The surface this binder covers is a shallow, mixed patch: a run of β-strand residues (T53, H58, Q60, W62, Q78, L86, F88) beside a long helix running from A114 to R132, with loop residues such as E33, I36, T79 and E83 at the rim. Greasy side chains sit in the middle, with polar and charged ones around them. The target is a bacterial protein of the polyketide cyclase / dehydrase and lipid transport family, from the Bacteroidota/Chlorobiota group.

Target sequence: MTNWEFKHSVYTRAKRKTAWDFLTDMSNQLRMEPGIEDIELDGPFANGTNGRTIAKTHTQEWQLSEVIEGQQFTITGQTPEQELSLSFSWEFEDEGAGTRLTQTIKGSAADISAYQEIFHGMEENAPKQMARLVEELDQPDTI

The binder is a nanobody, numbered here sequentially along the chain rather than by an antibody scheme.

Starting binder: QVQLQESGGGLVQPGGSLRLSCAASGTTSSLYVAGWYRQAPGKERELVASIVLLIFFNYAESVEGRFTISRDNVKNTLYLQMNSLKPEDTAMYYCRDYLEGSWGQGTQVTVSS

Predicted structure:
């Protein structure tokens, strides 16, 4: 197989715009992962804009696509020789007084089975990370 | 072919800290998709932490909040910072580079009360 996909949804009491502003604010990503020193974006949060995640001596390039303000965005990154490509897509839908957040993670490689344990780890960790995201979004001063 | 060399293990008391290192040589695709595993006596090898393109970080539930995986491009080295160590963290720790499918030979961590 050459493709792998994982999808998970959570609910937050936060309004869709609030959730959007939170997830697209790079300072929130920095706060959530201590191994990252900075995140840079080479323009507006829009289709085709390049960004990068910066650790002490390491930088990972990625690109925005499928951006519809307040509704969805996708971040895609690749290994140096494109052995593995990963995309992280977020969708924001109104639900009741709050928002349904859906993350879709996709992987592609010549032999996807070489990464099976990594993908299993992502399937276990992404729901927990999304639950923690909801806990932050549901804080009284965020709503 | 990449060669991986772990170091930094040792004997530590409960509540202590260690930093494991995994130095990679012989490759240009070093440790972009990589992880730390551990194997205690009589148990299966388990994934402890992994780093995926600096975009996603995986941690086993038993180490979340205590361990941090990181990478240093200049030194071509993967790290595992281990804090608040417990006796159940006692194991041989192995580094793996998924692009090459390579394993290190391991470094022993012993946490004894």
């Amino acid at each position: 197989m050459t493709n792998w996909e994982f999808k998970h949804s959570v609910y937050t009491r936060a309004k869709r715009k609030t959730a959007w502003d939170f997830l697209t604010d790079m300072s929130n990503q920095l706060r959530m992962e201590p191994g990252i020193e900075d995140i840079e974006l080479d323009g507006p949060f829009a289709n085709g804009t390049n960004g990068r995640t910066i650790a002490k001596t390491h930088t990972q390039e990625w690109q925005l696509s499928e951006v519809i303000e307040g509704q969805q965005f996708t971040i895609t990154g690749q290994t140096p020789e494109q052995e593995l490509s990963l995309s992280f897509s977020w969708e924001f839908e109104d639900e009741g007084a709050g928002t349904r957040l859906t993350q879709t993670i996709k992987g592609s490689a010549a032999d996807i089975s070489a990464y099976q344990e990594i993908f299993h780890g992502m399937e276990e960790n992404a729901p927990k990370q999304m639950a923690r995201l909801v806990e932050e979004l549901d804080q009284p001063d965020t709503i | 072919q990449v060669q991986l060399q772990e170091s930094g293990g040792g004997l530590v008391q409960p509540g202590g800290s260690l930093r494991l290192s995994c130095a990679a040589s012989g490759t240009t695709s070093s440790l972009y998709v990589a992880g730390w595993y551990r194997q205690a006596p009589g148990k299966e090898r388990e994934l402890v932490a992994s780093i995926v393109l600096l975009i996603f970080f995986n941690y086993a539930e038993s180490v979340e909040g205590r361990f941090t995986i990181s990478r240093d491009n200049v030194k071509n080295t993967l790290y595992l910072q281990m804090n608040s160590l417990k006796p159940e963290d006692t194991a041989m720790y192995y580094c793996r580079d998924y692009l090459e499918g390579s394993w290190g030979q391991g470094t022993q961590v012993t946490v004894s009360s």

Every structure and every verdict below comes from computation; nothing has been measured at the bench. Each round makes one or two substitutions in the template, meaning the best design so far, and compares the result with it.

True or false: F56W costs the binder some of its predicted binding to the target. False; predicted binding is retained, about level with the template, which stays unchanged. F56, in CDR2, lies against the target's F88, M122, N125, A126 and Q129. W56 keeps most of that set, trading N125 for I105, while binder residue N58 loses its contacts with M122. Both side chains are large and aromatic, which probably explains why the site accepts either.

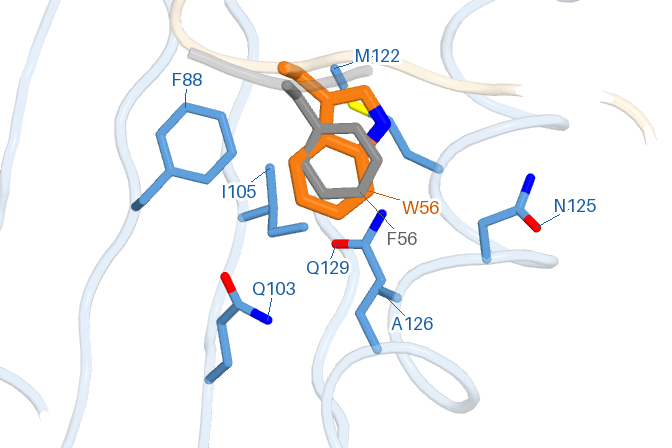
F56W in close-up, with the old side chain in gray, the new one in orange and target residues including F88, I105, M122 and Q129 in blue. The close-ups each come from a single predicted structure, whose polar contacts are dashed; some don't hold up in repeat predictions, and the text doesn't count them.

Does the I55L variant bind the target less well than the template? No, it is predicted to bind better, and L55 joins the template. This CDR2 residue touches the target's Q60, W62 and F88 both before and after. Leucine and isoleucine are equally greasy and differ only in shape, so the contacts alone don't explain the gain.

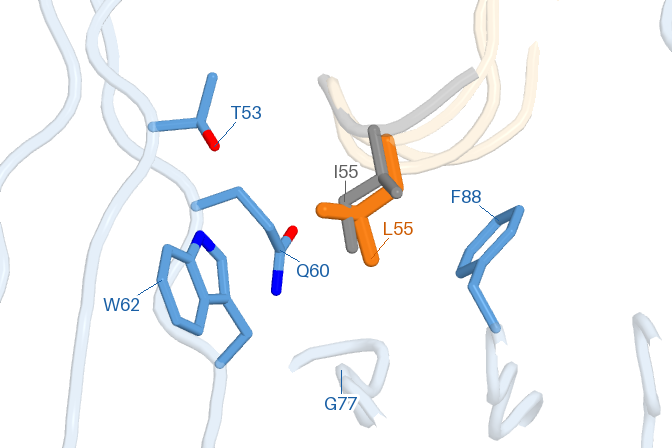
I55L in close-up, with the target's Q60, W62 and F88 among the residues drawn.

Will L53K+L55F let the binder engage the target more strongly? No, the prediction is far weaker engagement, and the template stays put. In the template, L53 rests on the target's Q60, Q78 and T79, and its CDR2 neighbor L55 on Q60, W62 and F88. The model can't place the double variant reliably, so there are no new contacts to read. Lysine's charge may be costly where leucine was partly buried, but the pair can't be split to say which substitution does the harm.

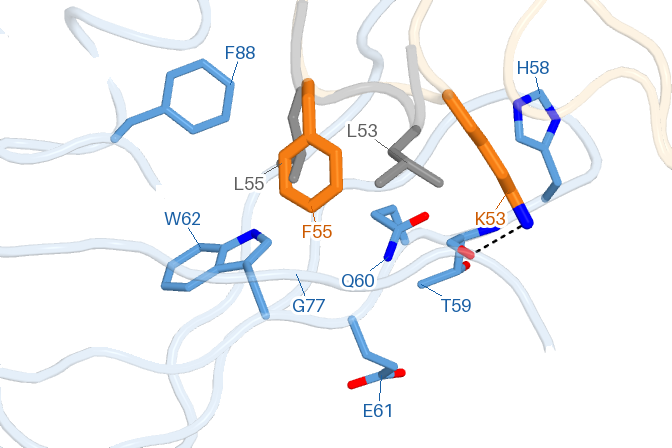
L53K+L55F in close-up, with the target's Q60, W62, G77 and F88 among the residues drawn.

True or false: L54D+L99I costs the binder some of its predicted binding. False; it gains, and both substitutions are carried forward. L54, in CDR2, spreads over the target's T53, A55, H58, T59 and Q60. D54 touches fewer residues but forms a hydrogen bond with H58. In CDR3, I99 keeps the contacts L99 had with T79, E83 and Y115. A polar, acidic side chain plausibly suits the histidine better than a greasy one, though the round doesn't isolate D54's share.

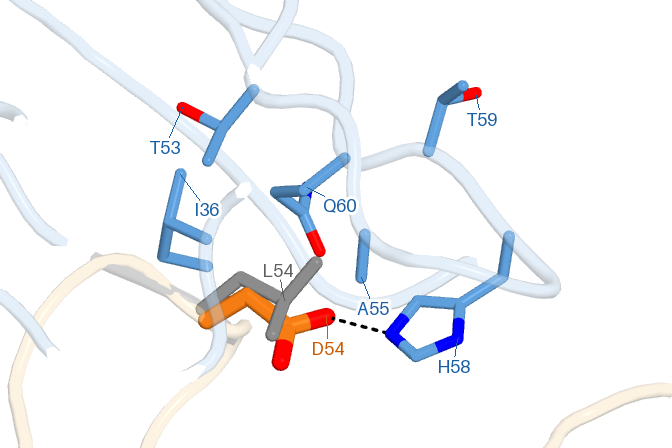
L54D in close-up, with the target's T53, H58 and Q60 among the residues drawn.

Does the V52N+L53E variant bind the target less well than the template? Yes, far less well by prediction, so neither substitution is kept. V52, in CDR2, sits against the target's L86 and I118, next to L53 on Q60, Q78 and T79. Again the model finds no dependable placement for the variant. Swapping two greasy residues for a polar one and a charged one likely removes favorable burial, but the separate costs are unknown.

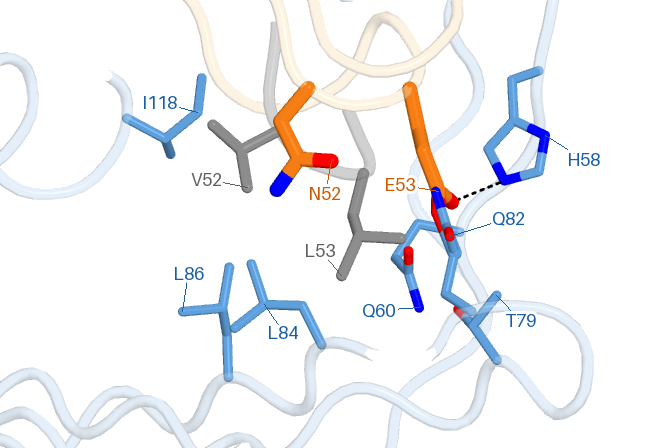
V52N+L53E in close-up, with the target's Q60, T79, L86 and I118 among the residues drawn.

Will R96F+I99F let the binder engage the target more strongly? No, less strongly, the model predicts, and the template is unchanged. Both residues are in CDR3. R96 forms a salt bridge with the target's E117, while F96 makes no lasting contact. F99 holds on to E83 but loses T79 and Y115. Phenylalanine is bulkier than isoleucine and may fit less well at position 99, though the loss can't be divided between the two sites.

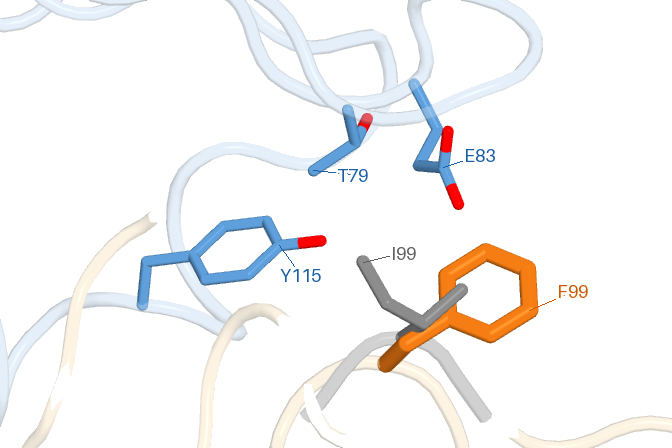
I99F in close-up, with the target's T79, E83 and Y115 drawn.

True or false: L55D costs the binder some of its predicted binding. True, and the predicted loss is large; L55 stays. D55 still touches the target's Q60 but gives up W62 and F88. Nearby, F56 loses A126 and Q129, and N58 loses its side-chain hydrogen bond to the backbone of I118. With a single substitution, the blame is clear: a negative charge is probably a poor partner for the greasy, aromatic pair W62 and F88.

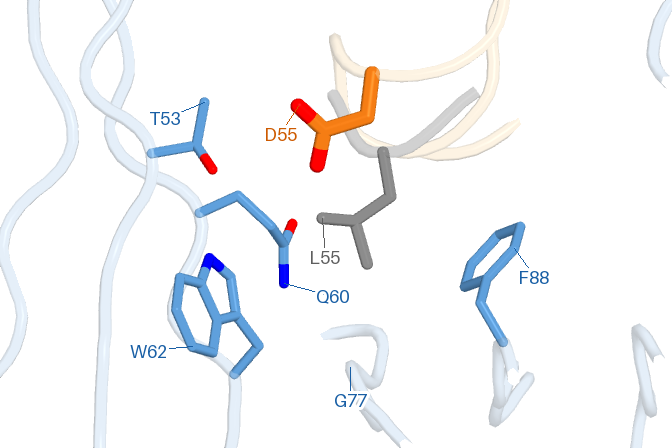
L55D in close-up, with the target's Q60, W62 and F88 among the residues drawn.

Does the F57I+R96E variant bind the target less well than the template? No, just as well by prediction, though the template isn't replaced. At position 57, in CDR2, the hydrogen bond to the target's Q129 comes from the binder's backbone, and it survives the change of side chain. At 96, the salt bridge with E117 gives way to two like charges close together. That ought to be unfavorable, and the contacts don't show what makes up for it; a new backbone hydrogen bond from N73 to T57 is the only listed gain.

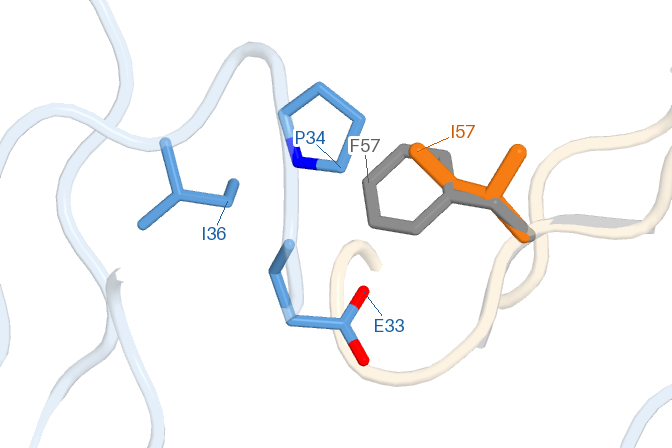
F57I in close-up, with the target's E33, P34 and I36 drawn.

Will V52A+Y98D let the binder engage the target more strongly? No, about as strongly, according to the prediction, and the template carries on as it was. A52 makes only light contact with the target's L86, I118 and M122, while D98, in CDR3, still lies on Y115 and I118. Y37 and R96 both lose their polar links to E117. Meanwhile V33 gains L84, L53 gains G77 and F56 gains I105, and these new contacts may offset the losses.

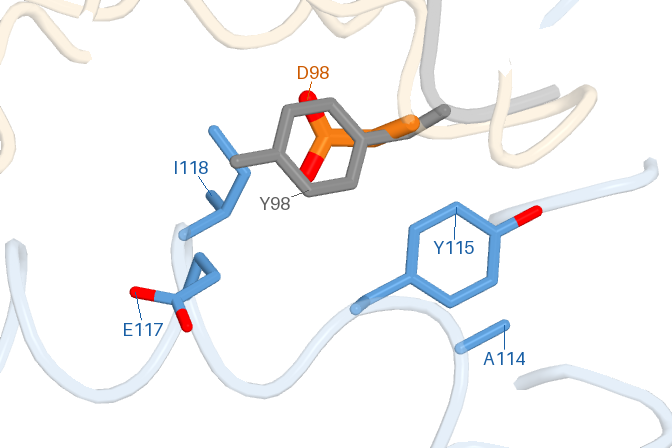
Y98D in close-up, with the target's A114, Y115, E117 and I118 drawn.

True or false: D54E+N58L costs the binder some of its predicted binding. True, and heavily; D54 and N58 remain. E54 touches the target's H58 and Q60 but lacks the hydrogen bond D54 makes with H58. N58, in CDR2, uses its side chain to hydrogen-bond to the backbone of I118 and M122. L58 touches both residues, plus G121 and N125, but its side chain cannot form hydrogen bonds, a likely part of the loss. Y59's backbone hydrogen bond to N125 goes too.

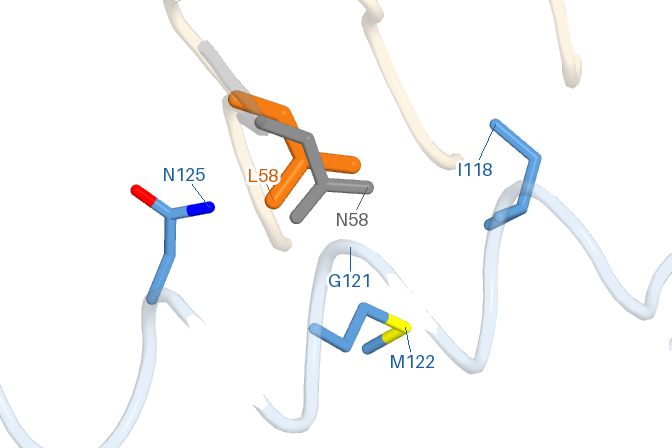
N58L in close-up, with the target's I118, G121, M122 and N125 drawn.

Does the L31F+Y98F variant bind the target less well than the template? No, it is predicted to bind better, and both substitutions enter the template. Position 31, in CDR1, has no lasting contact with the target before or after. F98 rests on Y115 and I118 just as Y98 did, keeping the aromatic ring without the hydroxyl. Elsewhere R71 gains a hydrogen bond to H58 and L55 lets go of Q60. These small shifts don't settle where the gain comes from.

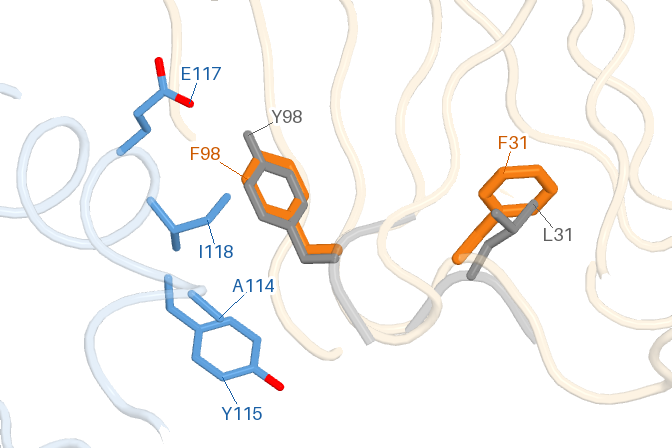
L31F+Y98F in close-up, with the target's A114, Y115, E117 and I118 drawn.

Will V52M+F98L let the binder engage the target more strongly? No, less strongly by prediction, so V52 and F98 stay. M52 actually reaches more of the target, adding I118 and M122 to L86, and L98 keeps Y115 and I118. But V33 loses I118, and Y37 and L47 both lose E117. The longer methionine may be disturbing its neighbors, though F98L could contribute as well.

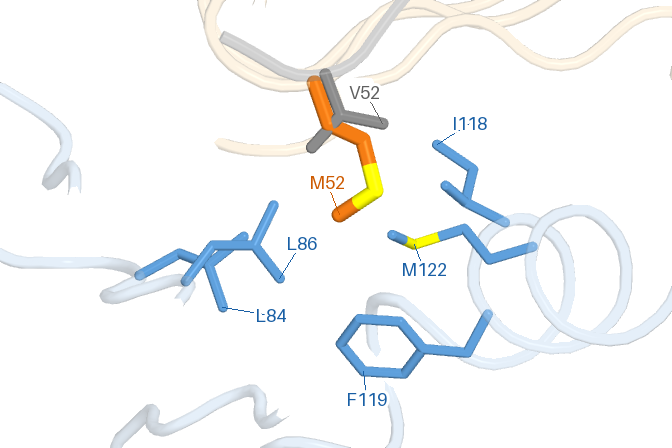
V52M in close-up, with the target's L84, L86, I118 and M122 among the residues drawn.

True or false: L53T+F56N costs the binder some of its predicted binding. True, a plain loss, and the template is kept. T53 gains a hydrogen bond to the target's Q60 but drops Q78. N56 keeps F88 and M122 and gives up N125, A126 and Q129. F57's backbone hydrogen bond to Q129 disappears, as do N58's side-chain bonds to the backbone of I118 and M122. Asparagine is smaller and more polar than phenylalanine, so it probably fills this site poorly, but the shared round leaves that unproven.

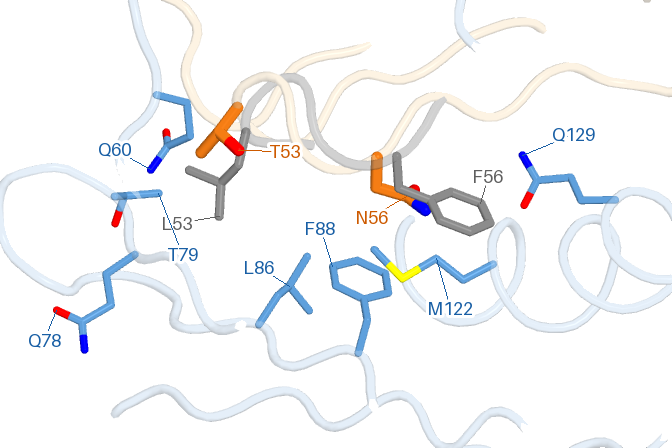
L53T+F56N in close-up, with the target's Q60, T79, F88, M122 and Q129 among the residues drawn.

Does the V52W+L53Y variant bind the target less well than the template? Yes, far less well in the prediction, and nothing is carried forward. The template has V52 on the target's L86 and L53 on Q60, Q78 and T79. The variant has no trustworthy placement, so its contacts can't be compared. Tryptophan is much larger than valine and may simply be too big for the space, with tyrosine's part unresolved.

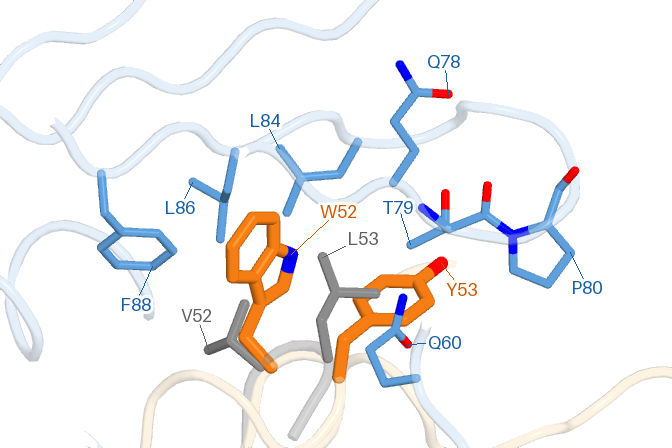
V52W+L53Y laid onto the earlier design's pose, with the target's Q60, Q78, T79 and L86 among the residues drawn.

Will F98W let the binder engage the target more strongly? No, about as strongly by prediction, so F98 stays. W98 keeps the target's Y115 and I118 and adds a side-chain hydrogen bond to the backbone of A114, while L55 regains Q60. The extra bond brings no predicted advantage. Both side chains are aromatic, which may be what matters here.

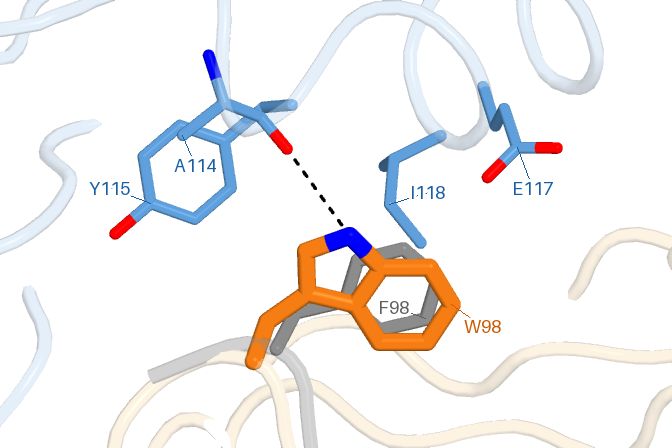
F98W in close-up, with the target's A114, Y115, E117 and I118 drawn.

The best design therefore carries L31F, L54D, I55L, Y98F and L99I, and is predicted to bind far better than the starting binder.

Final binder: QVQLQESGGGLVQPGGSLRLSCAASGTTSSFYVAGWYRQAPGKERELVASIVLDLFFNYAESVEGRFTISRDNVKNTLYLQMNSLKPEDTAMYYCRDFIEGSWGQGTQVTVSS

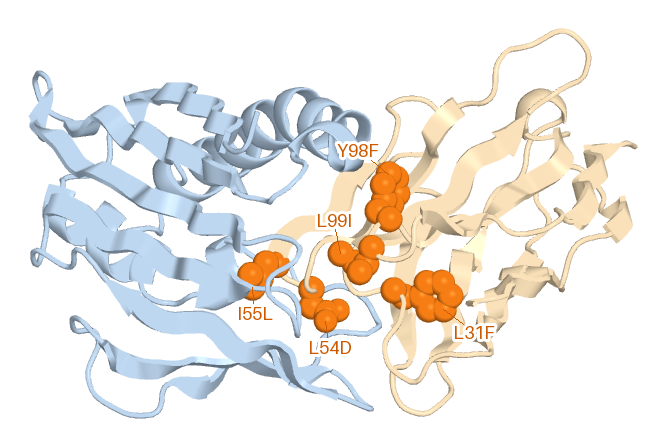
The whole final complex, with the target in pale blue, the binder in pale orange and the side chains that differ from the start as orange spheres.

What does this target want from a binder? The predictions favor a greasy CDR2 center. Position 55 wants leucine against W62 and F88; it beats isoleucine, and aspartate there is clearly harmful. Position 56 wants a large aromatic, phenylalanine or tryptophan, across F88 and the helix. Leucine is the safest choice at 53, since lysine, glutamate, threonine and tyrosine all appear in losing pairs. Valine is likewise safest at 52: alanine is tolerated in its pair, while asparagine, methionine and tryptophan come with losses.

Around that center, polar side chains earn their place. Aspartate at 54 suits H58, and asparagine at 58 can bond to the helix backbone, though both lessons come from paired substitutions. In CDR3, an aromatic at 98 works well over Y115 and I118, and isoleucine at 99 looks better than phenylalanine. R96 pairs sensibly with E117, yet a variant without that salt bridge can hold its own, so it seems helpful rather than essential. Above all, avoid putting charge against W62 and F88, and be wary of oversized residues at 52.